A binder for this site has to cover nonpolar side chains on a set of helices while accommodating the many carboxylates around them. Burying hydrocarbon pays, but burying a charge without a partner is costly. The target is an Hpt domain-containing protein from Balneolaceae, and the binder is a 71-residue helical miniprotein.

Target sequence: MLKLDLSYLEDITGGDAEVIQEMLILFIEDIPQQISEIKEAIQGNNLEEMASHAHKLKPTLQYVGLSEAYEIVKNLEQIGKSGEGKENVKELFQKLERNSEEFMPVLKSHASSLD

Starting binder: SRSERRIRRMLERARRIRARAERQGDRNALALAPIFEDLFDSRFGDGGDADPRTAERLERLLDLFEALLRQ

Computed backbone of the complex, before any changes:
Amino acid sequence: MLKLDLSYLEDITGGDAEVIQEMLILFIEDIPQQISEIKEAIQGNNLEEMASHAHKLKPTLQYVGLSEAYEIVKNLEQIGKSGEGKENVKELFQKLERNSEEFMPVLKSHASSLD
Amino acid sequence: SRSERRIRRMLERARRIRARAERQGDRNALALAPIFEDLFDSRFGDGGDADPRTAERLERLLDLFEALLRQ
């Protein structure tokens, strides 16, 4: 079962639920949008744009402890910057999509529980 | 424009939050500024359209960060 790690956010906010909730709402909006931009970049064969959007998504995934998604996105970023390993891009992106189908409901459920 | 002034004001607020956290020696408050900056860059860094709802949420986040600094 996929687990979040919010200990970093809890530590830096002193456990303030309102602050954590607002951050999670912003992350929940940002993640699908960056994944969509990565998809469009891949479809357009634009590795530079893929790397740019992967770069922007990385810290968000790290802040909530989504380590598998973080590693996938880090790999996509590095492929886009180096140009090496582009044959792996489609498989990596499919893994990211599958992973997000699992973690997005968990993020949303947690944000709702902080009401 | 109004949009440019709103964005400039947000960046100025983020700078003040960072400066205040530095003066207070508040390690937790210093960590808040990078989160705002990452979200800001993700949403506005491409020079694309500024979604008013996203801007409003980022401003609310700054409000909350400022309130934390008062504690």
């Amino acid at each position: 079962m996929l687990k979040l790690d919010l200990s970093y956010l809890e530590d830096i906010t002193g456990g303030d639920a309102e602050v954590i909730q607002e951050m999670l709402i912003l992350f929940i909006e940002d993640i699908p949008q960056q994944i969509s931009e990565i998809k469009e970049a891949i479809q357009g064969n634009n590795l530079e744009e893929m790397a740019s959007h992967a770069h922007k998504l990385k810290p968000t995934l790290q802040y909530v402890g989504l380590s598998e998604a973080y590693e996938i996105v880090k790999n996509l970023e590095q492929i886009g910057k180096s140009g090496e390993g582009k044959e792996n891009v489609k498989e990596l992106f499919q893994k990211l999509e599958r992973n997000s189908e699992e973690f997005m409901p968990v993020l949303k459920s947690h944000a709702s529980s902080l009401d | 424009s109004r949009s440019e002034r709103r964005i400039r004001r947000m960046l100025e607020r983020a700078r003040r939050i960072r400066a205040r956290a530095e003066r207070q020696g508040d390690r937790n408050a210093l960590a808040l500024a990078p989160i705002f900056e990452d979200l800001f860059d993700s949403r506005f860094g491409d020079g694309g359209d500024a979604d008013p709802r996203t801007a409003e949420r980022l401003e609310r986040l700054l409000d909350l960060f400022e309130a934390l600094l008062r504690q």

All structures and changes in binding here are computed, and none is confirmed by measurement. The binder meets the target mainly through its second and third helices. Each round makes substitutions in the current lead, initially the starting binder.

Round 1 is Ile7Leu+Ile35Val. Ile7, in the first helix, has no steady target contact, while Ile35, in the second, lies against target Met23, Phe27 and Tyr63. The variant is predicted to be the stronger binder and becomes the current lead. Leu7 stays clear of the target, and the shorter Val35 keeps Met23 and Tyr63 but loses Phe27. These contacts do not explain the gain.

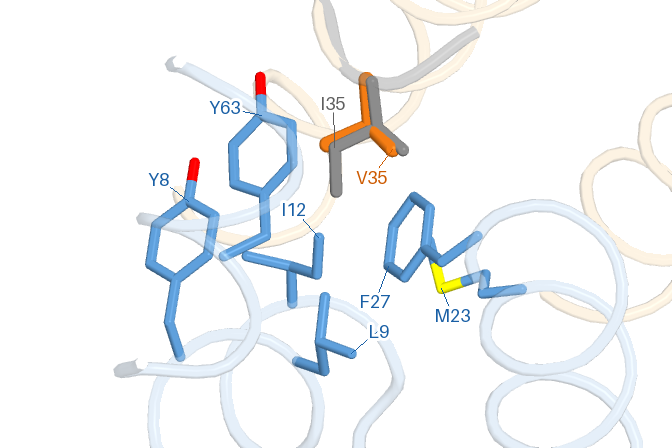
Ile35Val near target Met23, Phe27 and Tyr63, with the old side chain gray, the new one orange and target residues blue. Dashes in these pictures mark polar contacts in a single prediction; the text counts only contacts that most of the models share.

Round 2 is Pro34Phe+Arg43Asp+Leu61Gly. Pro34 grazes target Tyr63, Arg43 engages target Glu29, Asp30 and Gln33, and Leu61, in the third helix, rests on target Glu22 and Leu26. In this model, the binder appears much worse at binding. No reliable complex emerges. Plausibly, aspartate repels the neighboring acids, while glycine leaves a cavity and loosens the helix.

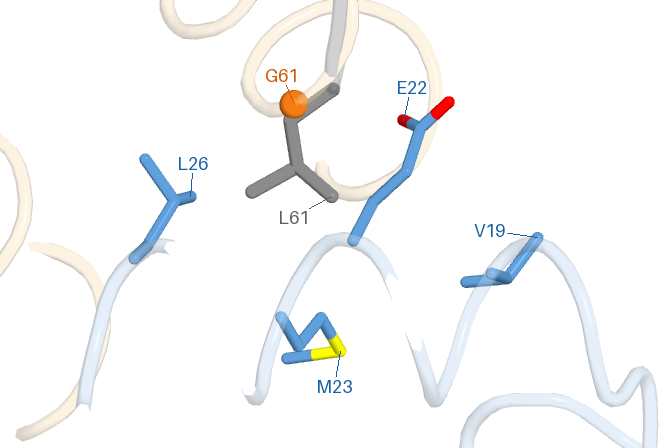
Leu61Gly near target Val19, Glu22, Met23 and Leu26.

Round 3 is Asn28Tyr+Leu39Val+Asp46Asn+Leu68Val. Asn28 hydrogen-bonds to the backbone of target Asp11, Leu39 covers target Leu26 and Phe27, the loop residue Asp46 pairs with target Lys56, and Leu68 meets target Thr13 and Asp16. Predicted binding is severely impaired. Val39 keeps its partners, but Tyr28 loses the hydrogen bond, Asn46 reduces a salt bridge to a hydrogen bond, and Val68 loses contact. These losses probably add up.

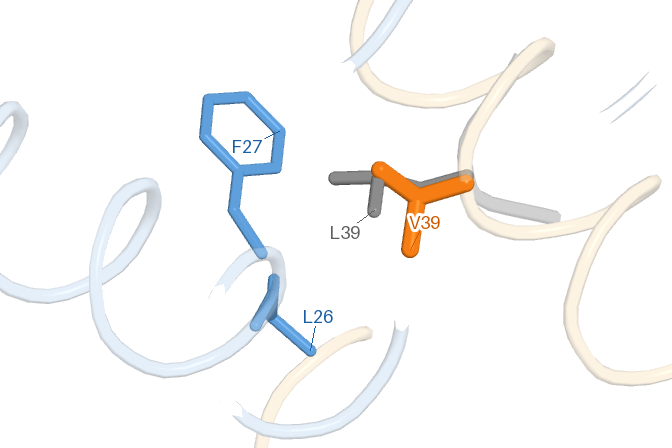
Leu39Val beside target Leu26 and Phe27.

Round 4 is Val35Ile+Arg43Phe+Phe65Leu. Val35 touches target Met23 and Tyr63, Arg43 forms a salt bridge with target Glu29, and Phe65 covers target Val19 and Met23. The prediction is probably a worse binder. Ile35 regains Phe27 and Phe43 spreads across target Leu26, Glu29, Asp30 and Gln33, but this apparently fails to repay the lost salt bridge and Leu65's withdrawal from the target.

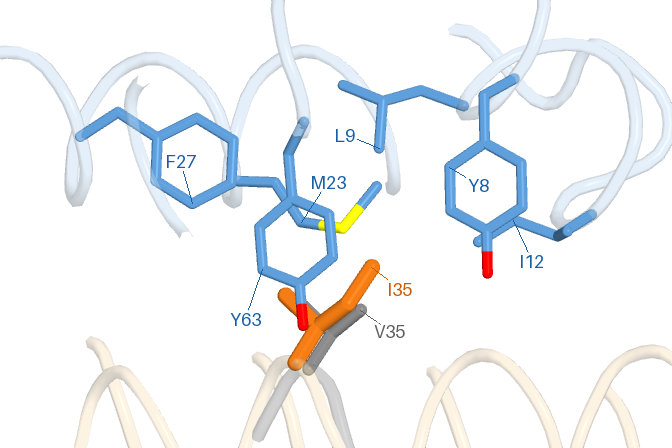
Val35Ile near target Met23, Phe27 and Tyr63.

Round 5 is Val35Trp+Asp38Phe+Asp46Glu. Val35 and Asp38 both touch target Tyr63, Asp38 through a hydrogen bond, and Asp46 pairs with target Lys56. The variant is expected to be a far weaker binder. Its placement is uncertain, perhaps because two large rings a helical turn apart crowd the surface.

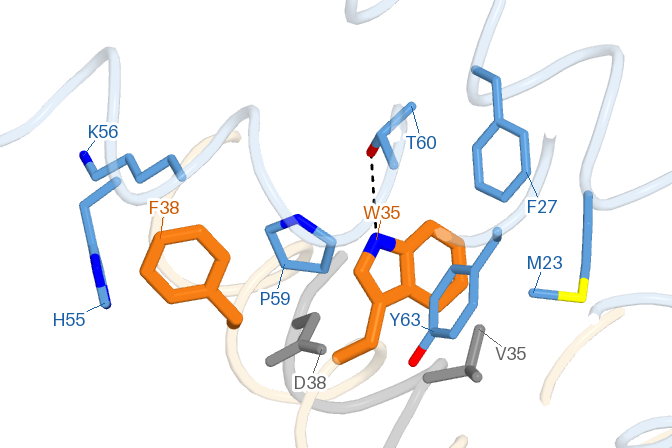
Val35Trp+Asp38Phe near target Met23, Phe27, Pro59 and Tyr63.

Round 6 is Val35Ile+Asp38Gln+Asp46Leu+Leu61Gln. The old residues at 35 and 38 meet target Tyr63, Asp46 meets target Lys56, and Leu61 meets target Glu22 and Leu26. The model leaves this variant much worse at binding, with no dependable binding geometry. Removing two charges and putting an amide into a largely nonpolar contact could both contribute.

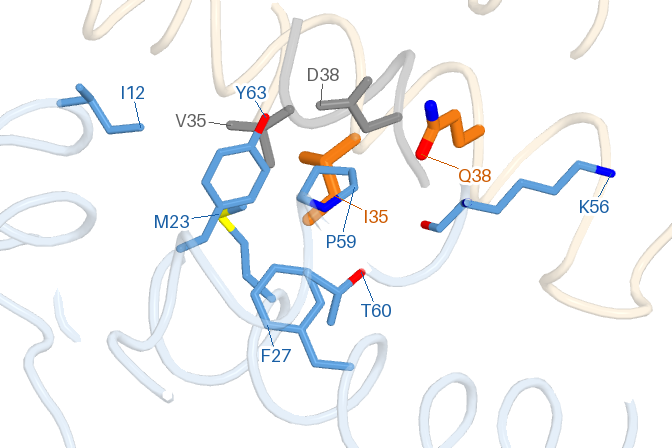
Val35Ile+Asp38Gln near target Met23, Phe27, Pro59 and Tyr63.

Round 7 is Asp38Ser+Arg60Gln+Leu68Met. Asp38 contacts target Pro59 and Tyr63, Arg60 forms salt bridges with target Glu18 and Glu22, and Leu68 touches target Thr13 and Asp16. Computed binding is greatly impaired. Ser38 keeps only Pro59, Gln60 scarcely reaches Glu22, and Met68 trades Asp16 for Val19. The lost polar interactions are the likely cost.

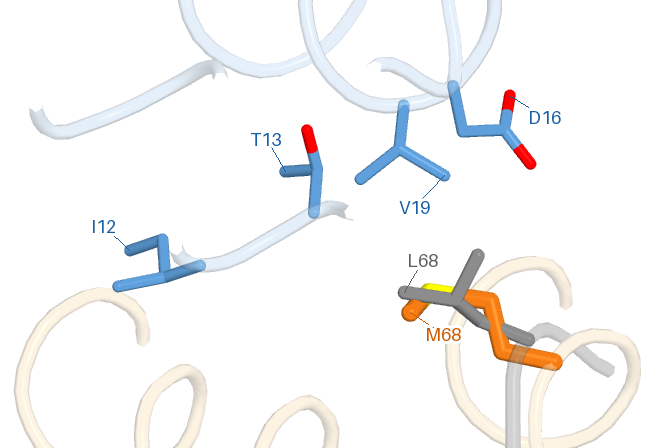
Leu68Met near target Thr13, Asp16 and Val19.

Round 8 is Arg43Phe+Phe65Leu. Again Arg43 starts against target Glu29, Asp30 and Gln33, and Phe65 against target Val19 and Met23. The pair is predicted to make a worse binder. Phe43 lies on target Leu26, Glu29 and Asp30, and Leu65 loses contact. The decline in round 4 therefore does not seem to require Val35Ile.

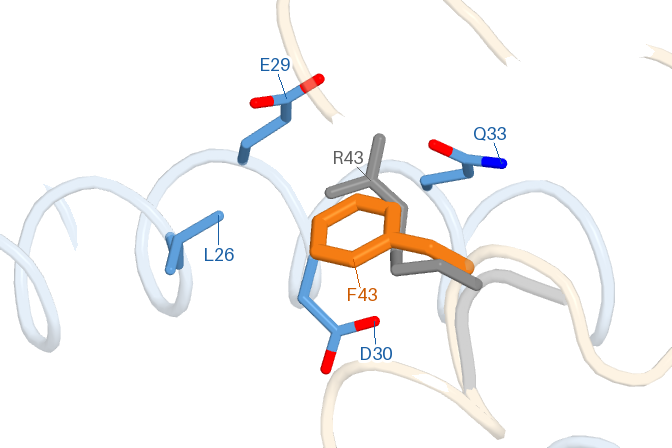
Arg43Phe near target Leu26, Glu29, Asp30 and Gln33.

Round 9 is Ala29Thr+Asp46Phe+Leu61Met+Leu64Tyr. Ala29 brushes target Ile12, Asp46 pairs with target Lys56, and the two leucines cover target Glu18, Val19, Glu22 and Leu26 between them. This is a far weaker binder by prediction, and the model cannot place it convincingly. Tyrosine may fit poorly where the helices meet, though no single cause is isolated.

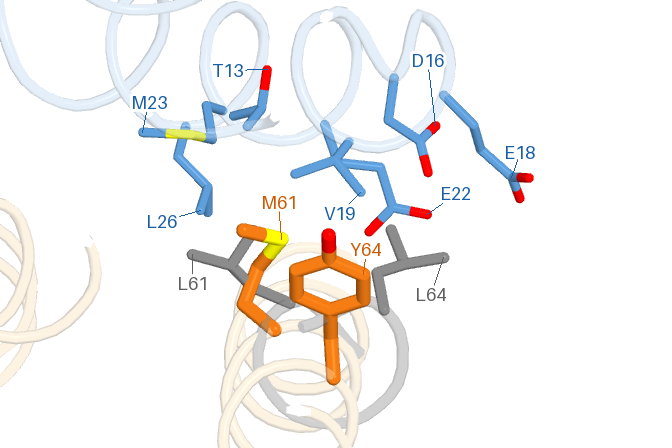
Leu61Met+Leu64Tyr near target Glu18, Val19, Glu22 and Leu26.

Round 10 is Leu32Lys+Arg60Leu. Leu32 sits on target Ile12, and Arg60 pairs with target Glu18 and Glu22. In the model, binding appears much worse, and no trustworthy complex forms. A charge now replaces a nonpolar contact and hydrocarbon replaces a salt-bridge partner, so both sites are probably mismatched.

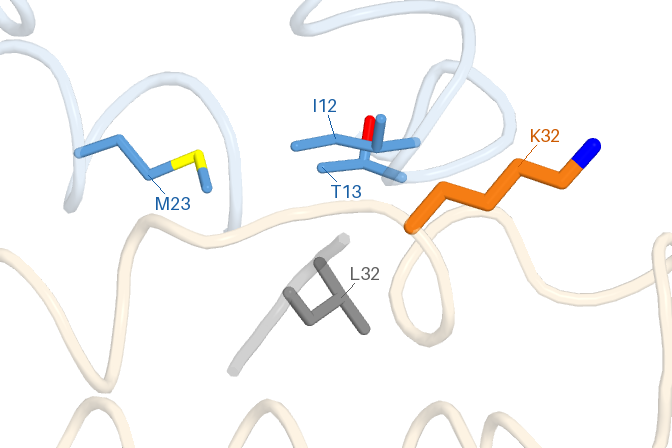
Leu32Lys, laid onto the earlier design's pose, near target Ile12, Thr13 and Met23.

Round 11 is Ala29Phe+Arg60Asn. Ala29 only skims target Ile12, while Arg60 holds target Glu18 and Glu22. Binding is predicted to be badly impaired. Phe29 finds no steady partner, and Asn60 hardly reaches Glu22. A short, neutral amide presumably cannot replace arginine's reach and charge.

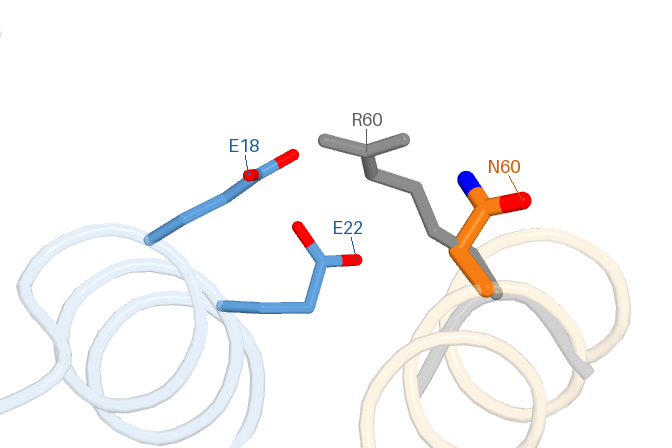
Arg60Asn beside target Glu18 and Glu22.

Round 12 is Asp38Ser+Asp41Ser+Leu68Phe. Asp38 contacts target Pro59 and Tyr63, Asp41 grazes target Lys56, and Leu68 touches target Thr13 and Asp16. The model indicates a much worse binder. Both serines merely brush Lys56, and Phe68 shifts to target Ile12 and Thr13. As in round 7, losing the hydrogen bond to Tyr63 may matter.

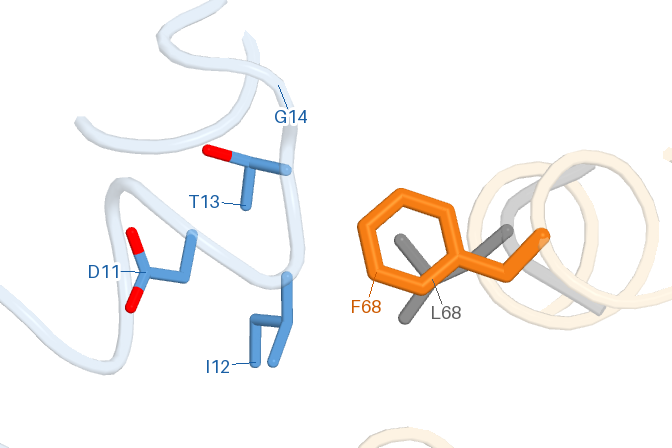
Leu68Phe, with the old binder laid onto the new pose, near target Ile12 and Thr13.

Round 13 is Leu32Met+Pro34Gln+Asp41Glu. Leu32 rests on target Ile12, while Pro34 and Asp41 lightly touch target Tyr63 and Lys56, respectively. The variant is predicted to be the stronger binder and becomes the current lead. Met32 extends to target Thr13, while Gln34 and Glu41 remain peripheral. Val35 also picks up target Phe27, and Arg43 now pairs with target Asp30. Methionine's reach may help, as may removing a proline from the helix.

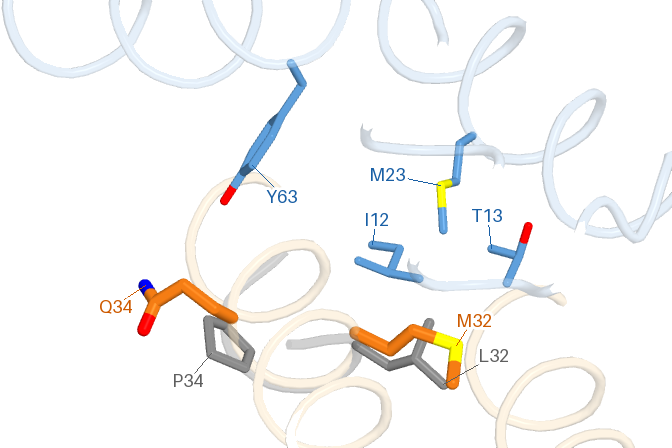
Leu32Met+Pro34Gln near target Ile12, Thr13 and Tyr63.

Round 14 is Arg43Phe+Asp46Gly+Leu58Met+Phe65Leu. Arg43 and Asp46 form salt bridges with target Asp30 and Lys56, respectively, Leu58 touches target Leu26, and Phe65 covers target Val19 and Met23. In this model, the variant appears better at binding, and it becomes the current lead. Phe43 lies across target Leu26, Glu29 and Asp30, Met58 keeps Leu26, and Gly46 and Leu65 make only faint contact. Binder Thr54 gains a hydrogen bond to Glu29, although binder Asp51 approaches that like charge. Glycine may let the loop resettle. Since Arg43Phe+Phe65Leu fares worse in round 8, its effect seems to depend on the surrounding sequence.

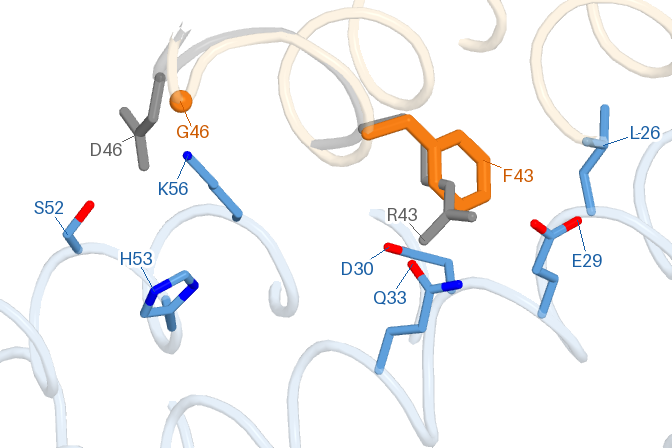
Arg43Phe+Asp46Gly near target Leu26, Glu29, Asp30 and Lys56.

Round 15 is Val35Ala+Ser42Lys+Leu61Ile+Leu65Phe. Val35 touches target Met23, Phe27 and Tyr63, Ser42 hydrogen-bonds to target Asp30 and Gln34, Leu61 covers target Glu22, Met23 and Leu26, and Leu65 skims target Val19 and Met23. Predicted binding is heavily impaired. Ile61 keeps its partners, Phe65 meets Val19, and Lys42 pairs with Asp30 but loses Gln34. Ala35 retains only Tyr63, and binder Asp38 stops packing against the target. The new salt bridge apparently cannot offset a looser center.

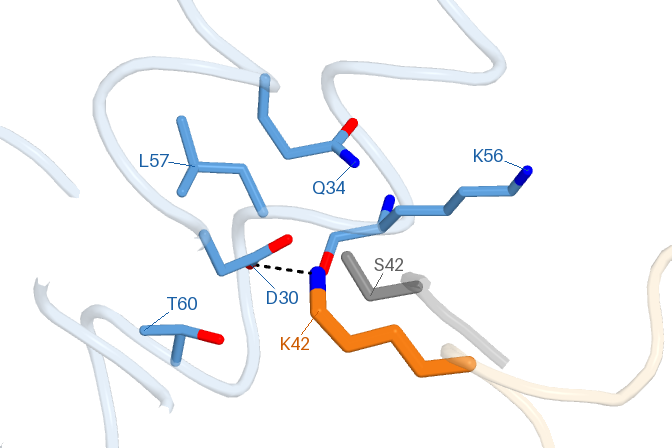
Ser42Lys near target Asp30, Gln34 and Lys56.

Round 16 is Asp38Ala+Phe43Leu+Arg57Phe+Leu61Asn. Asp38 hydrogen-bonds to target Tyr63, and the other three residues all touch target Leu26. The computed verdict is a much worse binder, with no credible docking. Reshaping so much of Leu26's cover while deleting a hydrogen bond is a plausible cause.

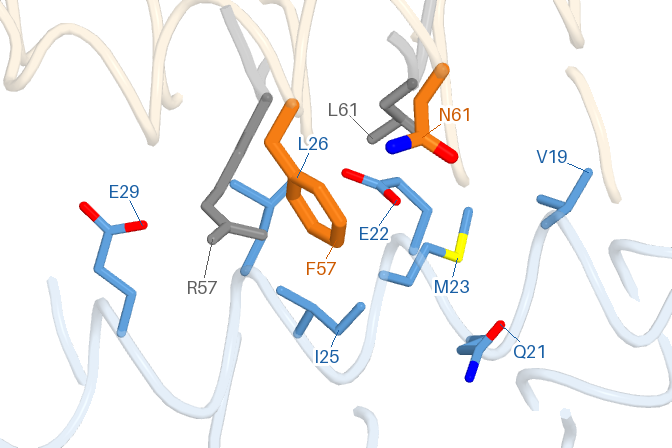
Arg57Phe+Leu61Asn, laid onto the earlier design's pose, near target Glu22, Met23 and Leu26.

Round 17 is Met32Gln+Gln34Leu+Asp38His. Met32 covers target Ile12 and Thr13, binder Gln34 grazes target Tyr63, and Asp38 hydrogen-bonds to it. The variant is expected to bind far more weakly. Leu34 makes no steady contact, yet Gln32 gains a hydrogen bond to the Ile12 backbone, and His38 exchanges its Tyr63 bond for bonds to target Thr60 and the Lys56 backbone. Binder Leu61, Leu64 and Leu68 each lose a partner, so the new bonds may come at the third helix's expense.

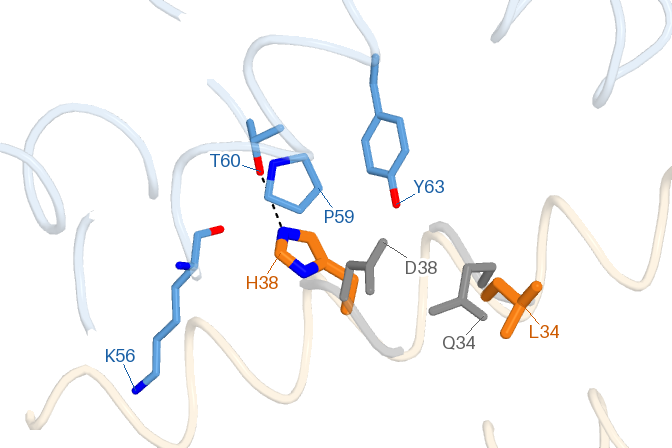
Gln34Leu+Asp38His near target Lys56, Pro59, Thr60 and Tyr63.

Round 18 is Asn28Ser+Asp38Tyr+Leu61Arg. Asn28 hydrogen-bonds to the backbone of target Asp11, Asp38 bonds to target Tyr63, and Leu61 covers target Glu22, Met23 and Leu26. Modelled binding appears much worse, and the arrangement is unresolved. Arginine would probably bury charge against Met23 and Leu26, while the other substitutions endanger hydrogen bonds.

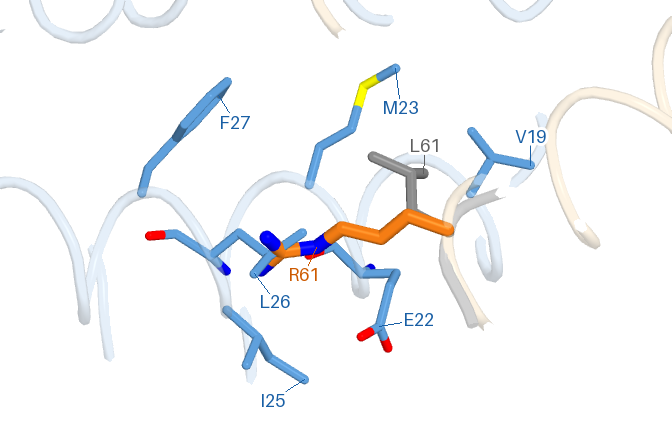
Leu61Arg, laid onto the earlier design's pose, near target Glu22, Met23 and Leu26.

Round 19 is Met32Leu+Val35Phe+Phe43Asn. Met32 covers target Ile12 and Thr13, Val35 meets target Met23, Phe27 and Tyr63, and Phe43 spans target Leu26, Glu29 and Asp30. Binding is predicted to be sharply impaired. Phe35 adds target Leu9, but Leu32 loses Thr13, Asn43 only brushes Asp30, and binder Thr54 releases Glu29. The losses at the edges likely outweigh the added central contact.

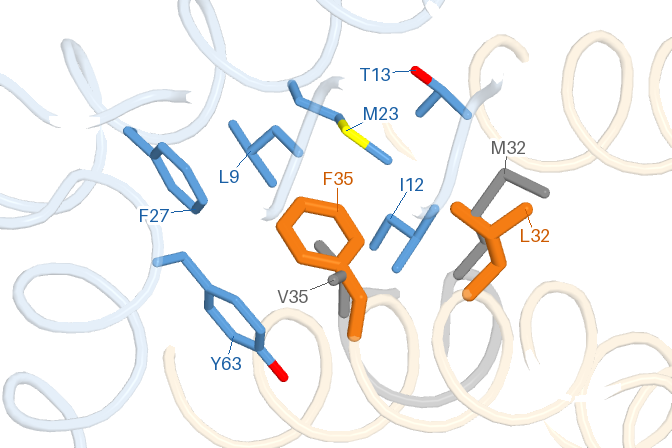
Met32Leu+Val35Phe near target Leu9, Ile12, Thr13, Phe27 and Tyr63.

The best design overall is the lead from round 14, which also carries the substitutions of rounds 1 and 13. It is predicted to bind far better than the starting binder, with a confidently modelled interface.

Final binder: SRSERRLRRMLERARRIRARAERQGDRNALAMAQVFEDLFESFFGGGGDADPRTAERMERLLDLLEALLRQ

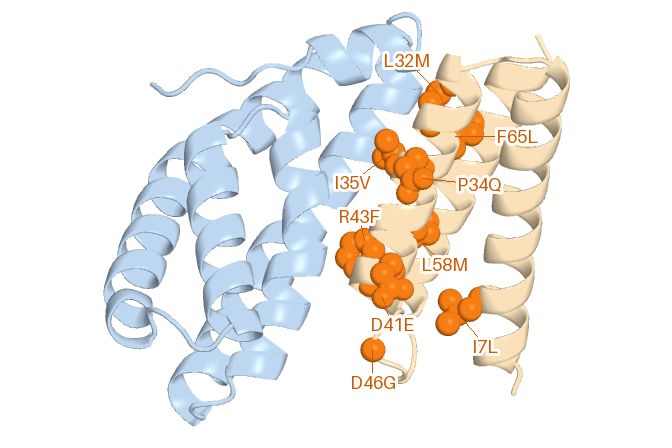
The final complex, with the target pale blue, the binder pale orange and side chains that differ from the start as orange spheres.

Because every round changes several residues, the preferences at single positions are inferences. The predictions favor moderately sized nonpolar side chains at the center: binder Val35, Leu39 and Leu61 over target Met23, Leu26, Phe27 and Tyr63. Binder Met32 covers target Ile12 and Thr13, and Leu64 and Leu68 continue the contact along the third helix. Phe43 and Met58 suit target Leu26 in the final sequence, where they arrive together with Gly46 and Leu65.

Around this center, the predictions favor precisely placed polar groups: binder Asn28 for the backbone of target Asp11, Asp38 for target Tyr63, Ser42 for target Asp30 and Gln34, Thr54 for target Glu29, and a long positive side chain, Arg60, for target Glu22. They disfavor variants that replace Asp38 or Leu61, remove the charge at 60, make position 32 polar, or put alanine or a large ring at 35. Added contacts do not appear to help when they come with the loss of these.